# Mutating a minibinder against a Mytilus HEPN domain protein

The target is a DZIP3-like HEPN domain-containing protein from Mytilus.

Target sequence, possibly a single domain: MASSSSSVVLGSCLTNYARIGHAVQQLFPDILQELITIKEPPHRLSHEVKTNKNLSKILRSDELLLINDVVPKGYANFDIPLIYKLIRNLNLVPPPTQGWSHSTAPCLAEIKPGDDLERIRRFRNKTLHRGNAQVTDTELSQIFTQFKDIAGRLETYMGKQTGEFVDKFKDLETCCMDEDTRTMYIERLDRLKKNDEDCKKRLSVLEEDVDALKEES

Starting binder: MSEREIQDLLRRAADLLDERAERNGNDPELRSFARRLRRFAESVDPEDSEDIVERAIRKLRRT

Predicted structure:
Amino acid sequence: MASSSSSVVLGSCLTNYARIGHAVQQLFPDILQELITIKEPPHRLSHEVKTNKNLSKILRSDELLLINDVVPKGYANFDIPLIYKLIRNLNLVPPPTQGWSHSTAPCLAEIKPGDDLERIRRFRNKTLHRGNAQVTDTELSQIFTQFKDIAGRLETYMGKQTGEFVDKFKDLETCCMDEDTRTMYIERLDRLKKNDEDCKKRLSVLEEDVDALKEES
Amino acid sequence: MSEREIQDLLRRAADLLDERAERNGNDPELRSFARRLRRFAESVDPEDSEDIVERAIRKLRRT
């Protein structure tokens, strides 16, 4: 009896972590890819990027390669940070109520499409920076309530059929998840976390260079 | 490196670019670069931050 309870709680927390990982790595990217497809059809993107002085200076070389392929491939391989930069700098949706990249998360009443993009970016960052894979059922429910609110507003904004986005989050929240699927979602998330951590290590090295330049000035 | 620490790094690099711009006759390219770093500091992304800080260091070393 007691060991059964303990096993169920541990498995549930890991499954919940996998659900959050899949939401931020697949469901929200899918939504944002559809959004940018509507607002910036692929055939227009290259010209808009080349004529925007901010974008031409901030896009990484790997991002430019993705953009060069957007006509044949569409937005299928664009991640949340890239789509966010494009939407923000090309003004493709109504901006967040308090402006892009405001220091605090949007308030509950702030429900413009830009506010929801800020929420999506912040949830992705929180997930990547999470120190452990133990997501309780209470925490999952709180997070997925917010995910479904975001998805519902975006499906309405985009003129989608009611439930087209929201139902995917409902299904993910409660689906039976076999071990292979859970492992796959967690492995994908761990790869992003590893890349994130590696970037942070390289930033610590670059900090020494910045400090040395400060000393020379 | 925490998100706060990355924000602070981006802002320190931007300050160096502004200092260099002032020494170089208010160089508009360096001023523009400093503004870009400060925009990145608003919504920290480690991969973007690494790329732009490295670019800033290279620019500062050349000027």
């Amino acid at each position: 009896m007691a060991s059964s309870s303990s096993s169920v709680v541990l498995g549930s927390c890991l499954t919940n972590y996998a659900r959050i990982g899949h939401a931020v790595q697949q469901l929200f990217p899918d939504i944002l890819q559809e959004l940018i497809t509507i607002k910036e059809p692929p055939h227009r993107l290259s010209h808009e990027v080349k004529t925007n002085k901010n974008l031409s200076k901030i896009l990484r070389s790997d991002e430019l390669l993705l953009i060069n392929d957007v006509v044949p491939k569409g937005y299928a391989n664009f991640d949340i940070p890239l789509i966010y930069k494009l939407i923000r700098n090309l003004n493709l949706v109504p901006p967040p109520t308090q402006g892009w990249s405001h220091s605090t998360a949007p308030c509950l009443a702030e429900i413009k499409p830009g506010d929801d993009l800020e929420r999506i970016r912040r949830f992705r960052n929180k997930t990547l920076h999470r120190g452990n894979a133990q997501v309780t059922d209470t925490e999952l429910s709180q997070i997925f309530t917010q995910f479904k609110d975001i998805a519902g507003r975006l499906e309405t904004y985009m003129g989608k059929q009611t439930g087209e986005f929201v139902d995917k989050f409902k299904d993910l929240e409660t689906c039976c998840m076999d071990e292979d699927t859970r492992t796959m979602y967690i492995e994908r998330l761990d790869r992003l976390k590893k890349n994130d951590e590696d970037c942070k290590k390289r930033l610590s090295v670059l900090e020494e260079d910045v400090d040395a330049l400060k000393e020379e000035s | 490196m925490s998100e706060r620490e990355i924000q602070d790094l981006l802002r320190r690099a931007a300050d160096l670019l502004d200092e260099r711009a002032e020494r170089n006759g208010n160089d508009p390219e360096l001023r523009s670069f400093a503004r870009r770093l400060r925009r990145f500091a608003e919504s920290v992304d480690p991969e973007d931050s690494e790329d732009i800080v490295e670019r800033a260091i290279r620019k500062l070393r050349r000027t």

All structures and outcomes here are computed rather than measured, so real binding may differ.

## Step 1

The starting design, our first parent, receives Val53Ile, Glu54Leu and Leu60Glu in helix 3. Val53 and Glu54 rest on the target's Leu206, and Leu60 on its Leu213.

The variant scores far below the parent and has no reliable binding pose. Placing a charge against the target's greasy Leu213 is one plausible cause.

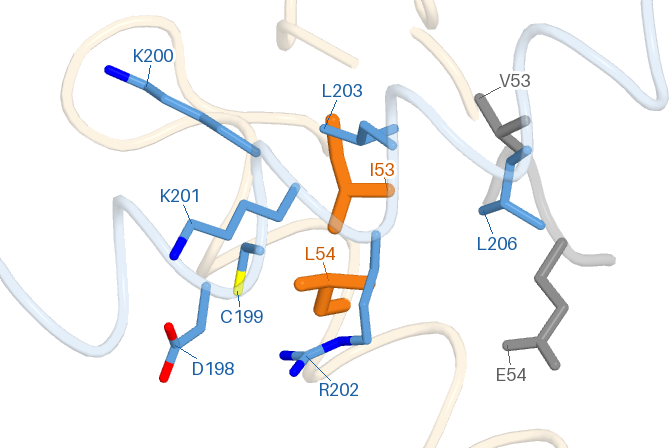
Val53Ile and Glu54Leu overlaid on the parent's pose near target Arg202, Leu203 and Leu206, with old side chains gray, new ones orange and target residues blue. These views use one predicted model apiece and draw its polar contacts as dashes; the text goes by what most predictions agree on, which may be fewer bonds.

## Step 2

Leu16Val shortens a helix 1 residue touching target Val210, Leu213 and Lys214. In helix 3, Pro46Leu alters a contact with target Asp196 and Lys200, and Glu50Leu replaces a residue that lies on target Leu203 and forms a salt bridge with Arg202.

Computed binding goes down sharply, and the binder cannot be placed with confidence. Valine may have too little reach, or the two leucines may fit poorly.

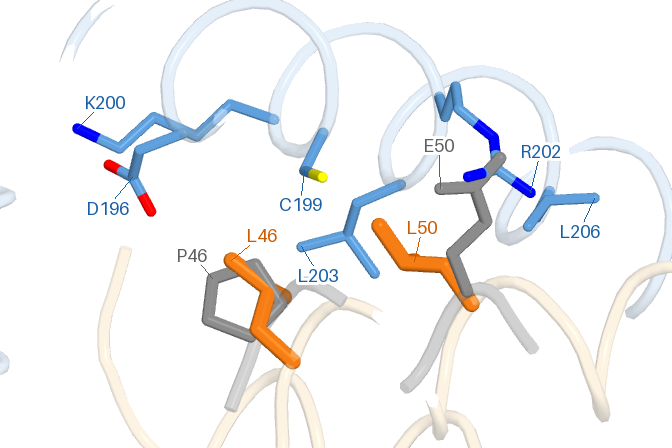
Glu50Leu and Pro46Leu near target Asp196, Lys200, Arg202 and Leu203.

## Step 3

Leu16Asn and Pro46Trp revisit two of those sites, joined by Glu47Tyr in helix 3. Glu47 pairs with the target's Arg60, hydrogen-bonds to its Asn195 and touches its Cys199, though it also sits near the like-charged Asp62.

The design is far inferior by the score, with no dependable pose. Asparagine is a poor substitute in a hydrophobic contact and tyrosine cannot form a salt bridge, so either could contribute.

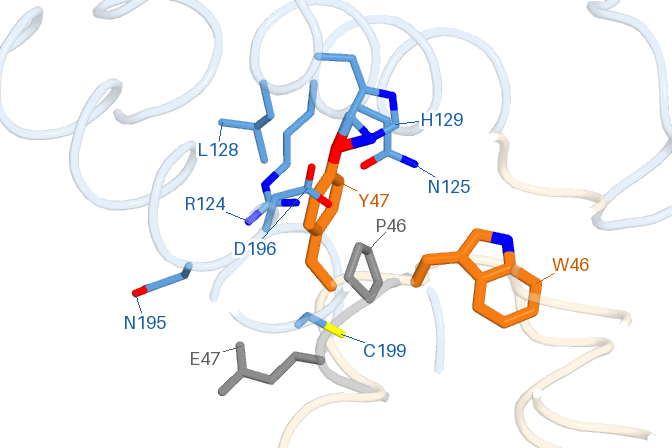
Glu47Tyr and Pro46Trp near target His129, Asn195, Asp196 and Cys199.

## Step 4

Helix 3 takes Asp48Glu, Arg55Tyr and Ile57Tyr. Asp48 bridges target Arg60 and Lys85, while Arg55 hydrogen-bonds to the target backbone at Lys57 and Leu59. Ile57 nestles among the target's Leu206, Asp209, Val210 and Leu213.

The modelled interaction gets much weaker, and no convincing complex forms. Two bulky rings may be hard to fit here, and even the conservative glutamate could misplace a charge.

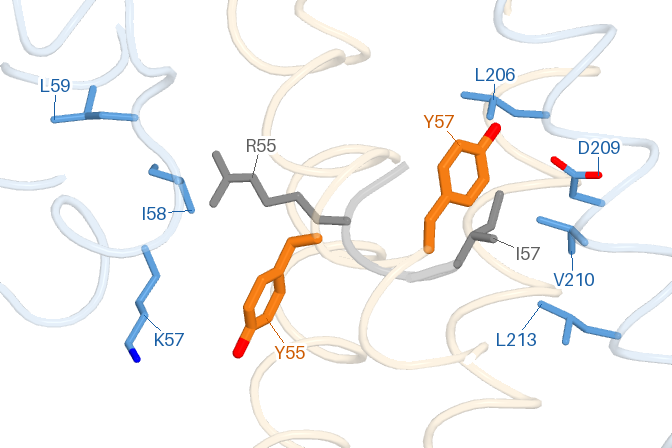
Ile57Tyr and Arg55Tyr overlaid on the parent's pose near target Lys57, Leu59, Leu206 and Leu213.

## Step 5

Glu19Leu replaces helix 1's salt bridge partner for target Lys214, and Ser43Glu changes a loop residue hydrogen-bonded to target Ser101. Arg55Glu reverses the charge facing the target backbone.

The set is expected to reduce affinity greatly, and the pose becomes uncertain. Glutamate cannot donate hydrogen bonds to backbone carbonyls as arginine does, which may be part of the cost.

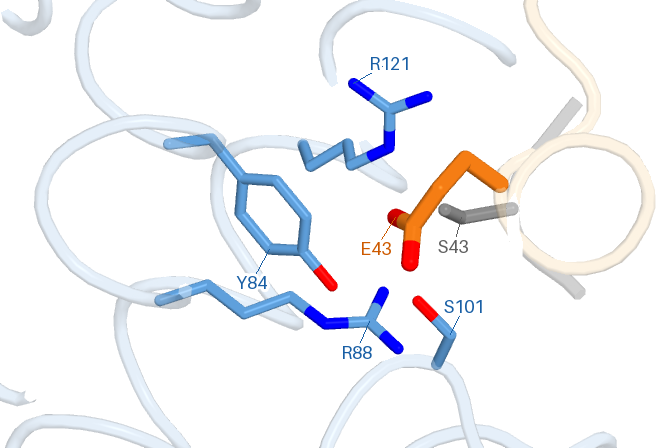
Ser43Glu overlaid on the parent's pose near target Tyr84, Arg88, Ser101 and Arg121.

## Step 6

Glu19Leu returns with Arg36Leu and Asp48His. Arg36, in helix 2, lies against the target's Lys57 and Ile58, while Glu19 and Asp48 both pair with positive target residues.

This variant scores far below the parent, without a trustworthy pose. Removing two acids forfeits the bridges to target Lys214, Arg60 and Lys85, a likely burden.

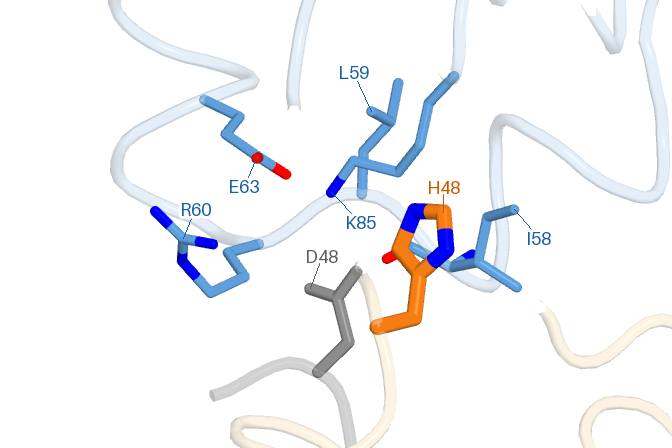
Asp48His near target Arg60, Glu63 and Lys85.

## Step 7

The mutations are Arg39Glu, Ser43Leu and Asp51His. In helix 2, Arg39 hydrogen-bonds to target Asn89 but lies near the like-charged Arg88. Ser43 bonds to target Ser101, and Asp51, in helix 3, leans on target Arg60.

Computed binding goes up sharply, and this becomes the parent. Glu39 forms a salt bridge with target Arg88, which loses its pairing with binder Glu42. Leu43 and binder Asp45 engage target Arg121 through packing and charge, respectively. His51 lies along the target's Ile58, Leu59 and Arg60, hydrogen-bonding to the Leu59 backbone. Turning repulsion into attraction probably helps, as may the added packing, but their shares cannot be separated.

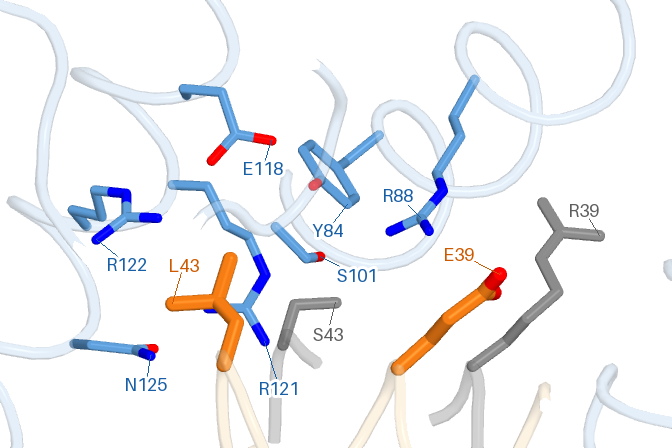
Ser43Leu and Arg39Glu near target Tyr84, Arg88, Ser101 and Arg121.

## Step 8

Glu29Leu and Glu42Ala alter helix 2, where Glu29 grazes target Lys57 and Glu42 touches target Ser101. Glu47Tyr again replaces a partner of target Arg60.

The modelled interaction gets far weaker, leaving the binder's placement unresolved. Glu47Tyr is shared with step 3, making it a suspect, although neither step isolates it.

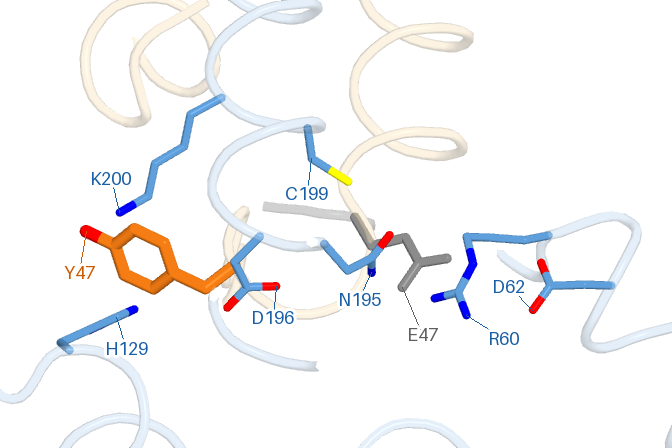
Glu47Tyr overlaid on the parent's pose near target Arg60, Asp62, Asn195 and Cys199.

## Step 9

Met1Trp enlarges the terminal residue, which lies on target Lys200, Leu203, Ser204 and Glu207. Ala13Trp enlarges a helix 1 residue just brushing target Val210, and Glu47Leu takes the charge from beside target Arg60.

By the score, the result is far inferior, and no firm pose emerges. Leucine, like tyrosine, cannot keep Glu47's salt bridge, though the tryptophans might also cause crowding.

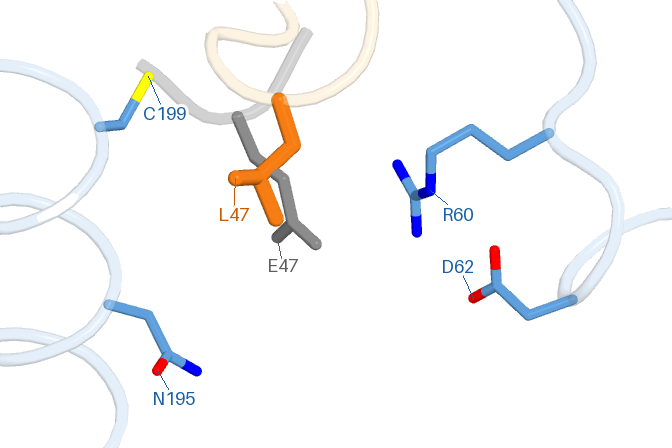
Glu47Leu near target Arg60, Asp62, Asn195 and Cys199.

## Step 10

In helix 1, Glu3Thr changes a residue skimming target His129, and Ile6Gln one resting on target Lys200 and Leu203. His51Glu replaces the ring lying along target residues 58 to 60.

Together they are expected to reduce affinity greatly, and the docking is unreliable. Both glutamine and glutamate may pack less well than the residues they replace.

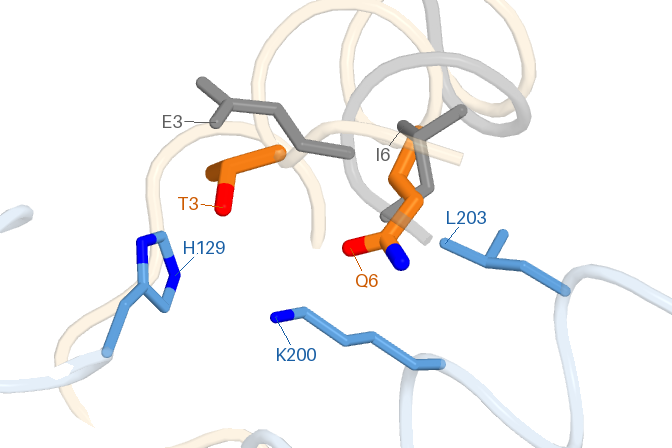
Ile6Gln and Glu3Thr near target His129, Lys200 and Leu203.

## Step 11

Arg12Lys changes helix 1's partner for target Glu207 and Asp211. Arg36Ile alters a residue now touching target Asn54 and Ile58, with a hydrogen bond to the former. Glu50Ala trims the residue paired with target Arg202.

The variant scores above the parent and replaces it. Lys12 keeps both salt bridges and adds packing on target Val210 and Lys214. Ile36 loses the hydrogen bond but covers target Asn54, Lys57 and Ile58. Ala50 still touches target Arg202 and Leu203, while binder Glu54 takes over the Arg202 bridge. The gain may come from extra packing with the charge pairs preserved.

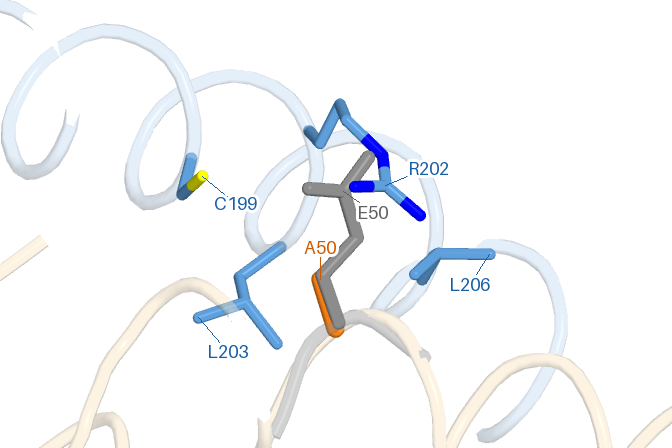
Glu50Ala near target Cys199, Arg202, Leu203 and Leu206.

## Step 12

Asn26Asp affects a loop residue with no lasting target contact. Phe33Met changes a helix 2 residue lying on target Lys57, and Pro46Ala one touching target Asp196, Cys199 and Lys200.

Computed binding is essentially unchanged, so the parent stays. Neither Asp26 nor Met33 holds a contact, and Ala46 keeps only target Cys199. The lost contacts therefore seem to matter little.

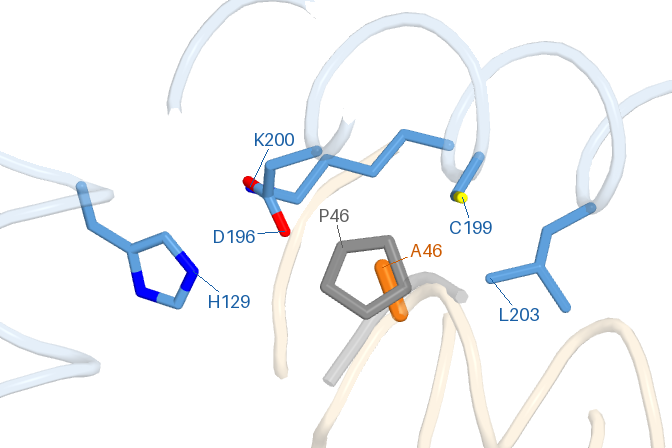
Pro46Ala near target Asp196, Cys199 and Lys200.

## Step 13

Leu43Tyr enlarges a residue now tucked against target Tyr84, Ser101 and Arg122, with a backbone hydrogen bond to Asn125. In helix 3, Ser49Ile and Ala50Met enlarge two neighbours of target Leu203.

The modelled interaction gets much weaker. Tyr43 gives up leucine's contacts for a backbone bond to target Arg121, and binder Ile36 loses target Ile58. Ile49 still meets target Leu203, and Met50 additionally reaches Cys199. The added bulk may unseat the loop and helix 2.

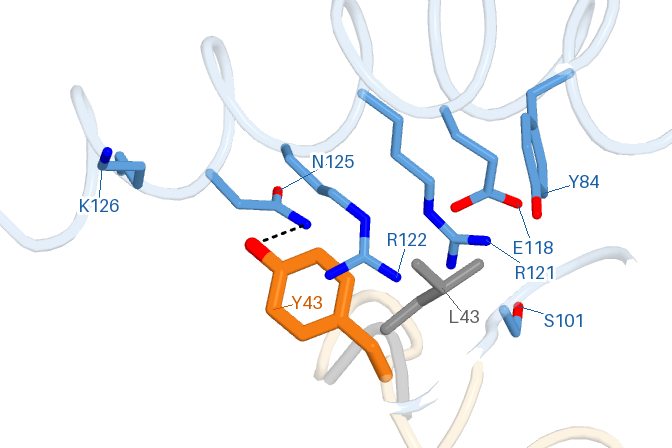
Leu43Tyr near target Tyr84, Ser101, Arg121, Arg122 and Asn125.

## Step 14

Glu3Lys reverses a charge at the fringe of target His129. Asp45Asn neutralizes the loop residue paired with target Arg121, and Ala50Pro changes the contact with target Arg202 and Leu203.

The design scores far below the parent and lacks a credible pose. Proline probably disrupts helix 3 at this position, and asparagine cannot keep the salt bridge.

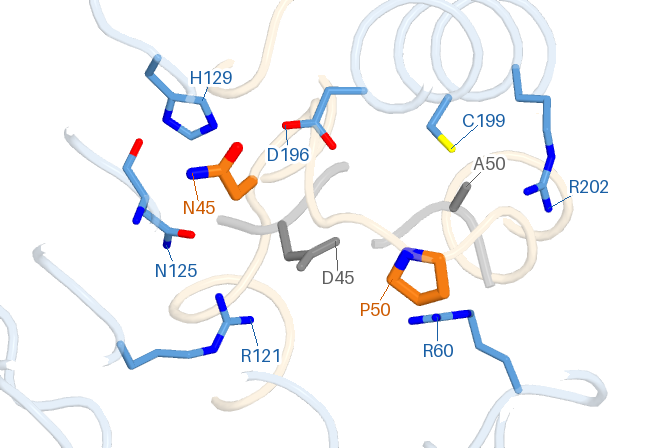
Ala50Pro and Asp45Asn overlaid on the parent's pose near target Arg121, Cys199 and Arg202.

## Step 15

Phe40Trp enlarges a helix 2 residue resting on target Ile58. It comes with Pro46Leu, beside target Asp196, Cys199 and Lys200, and Arg55Asp, at a residue now bonded to the target backbone at Ser56 and Lys57.

Computed binding goes down. Trp40 extends to target Lys85 and Arg88, and Leu46 trades target Cys199 for Leu203, but Asp55 only grazes target Lys57. The missing backbone hydrogen bonds may outweigh the new packing, consistent with steps 4 and 5.

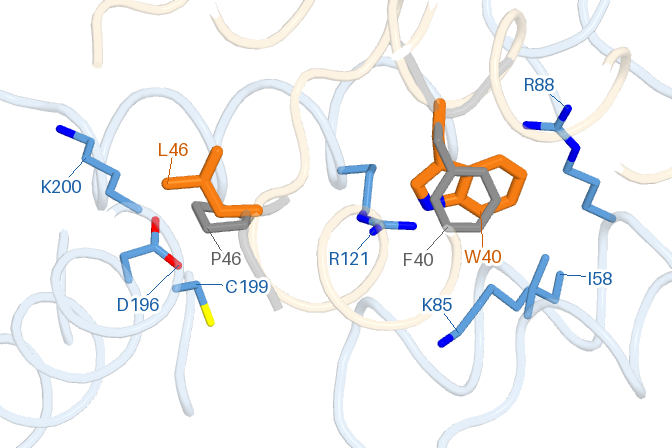
Pro46Leu and Phe40Trp near target Ile58, Lys85, Arg88, Asp196 and Lys200.

## Step 16

Ser32His changes a helix 2 residue in faint contact with target Asn54 and Lys57. Val53Tyr and Leu60Val alter the residues on target Leu206 and Leu213, respectively.

The variant is inferior by the score. His32 hydrogen-bonds to target Asn54 and Lys57, and Tyr53 spreads over target Leu203, Leu206 and Val210. However, Val60 scarcely reaches target Leu213, binder Leu9 loses target Val210, and binder Lys12 loses its bridge to target Glu207. Tyrosine may be wedging helix 1 away.

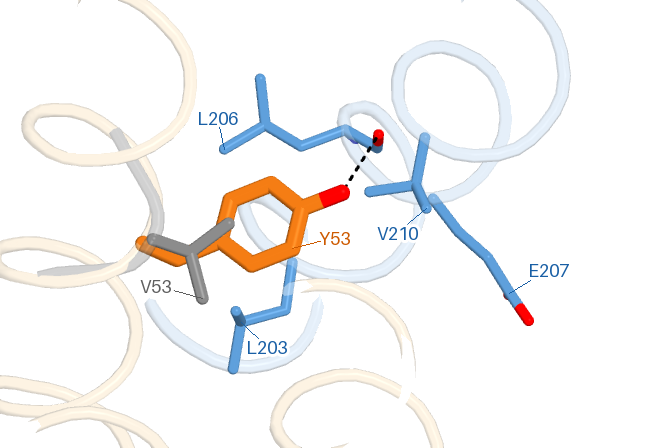
Val53Tyr near target Leu203, Leu206, Glu207 and Val210.

## Step 17

Ile6Glu and Ala50Leu change two residues touching target Leu203. Leu43Asp puts an acid in place of the leucine against target Tyr84, Ser101 and Arg122.

These mutations are expected to reduce affinity. Asp43 gains a salt bridge to target Arg121 but loses leucine's packing. Leu50 adds target Cys199 and Leu206, while Glu6 stays on target Leu203. One new bridge may not repay the lost packing and a charge set against a hydrophobic residue.

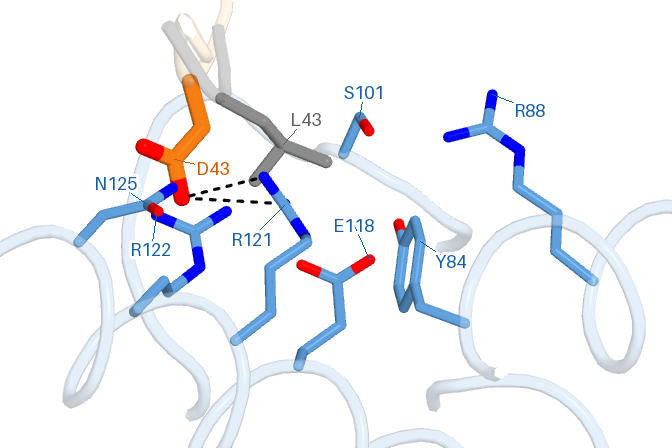
Leu43Asp near target Tyr84, Ser101, Arg121 and Arg122.

## What the predictions favor

The best design comes from step 11. It carries Arg12Lys, Arg36Ile, Arg39Glu, Ser43Leu, Glu50Ala and Asp51His, scores far above the start and has a confidently predicted interface.

Final binder: MSEREIQDLLRKAADLLDERAERNGNDPELRSFARILREFAELVDPEDSAHIVERAIRKLRRT

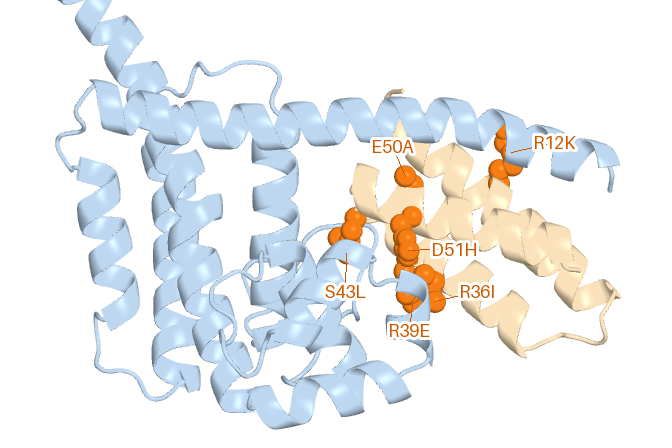
The final complex, with the target pale blue, the binder pale orange and side chains that differ from the start as orange spheres.

Every step combines three mutations, so preferences at single positions remain inferences. The predictions favor covering the target's stripe of Leu203, Leu206, Val210 and Leu213 with aliphatic side chains at binder positions 6, 9, 16, 53, 57 and 60. Around the target's Ile58, they favor binder Ile36, Phe40 and His51, with Arg55 donating hydrogen bonds to the nearby target backbone. Leucine suits binder position 43 and alanine suits position 50, while positions 26, 33 and 46 tolerate modest changes.

Complementary charges surround this packing. The favored binder has acids at 39 for target Arg88, at 45 for Arg121, at 47 and 48 for Arg60 and Lys85, and at 54 for Arg202. Its Lys12 meets the target's Glu207 and Asp211.

The predictions argue against removing the acids at binder positions 47 and 48, replacing Arg55, or putting proline inside helix 3. They also discourage shortening the leucines on the target's hydrophobic stripe, or placing charges or large rings against it. Extra contacts alone are a poor guide, since several variants gain them and still score below the parent.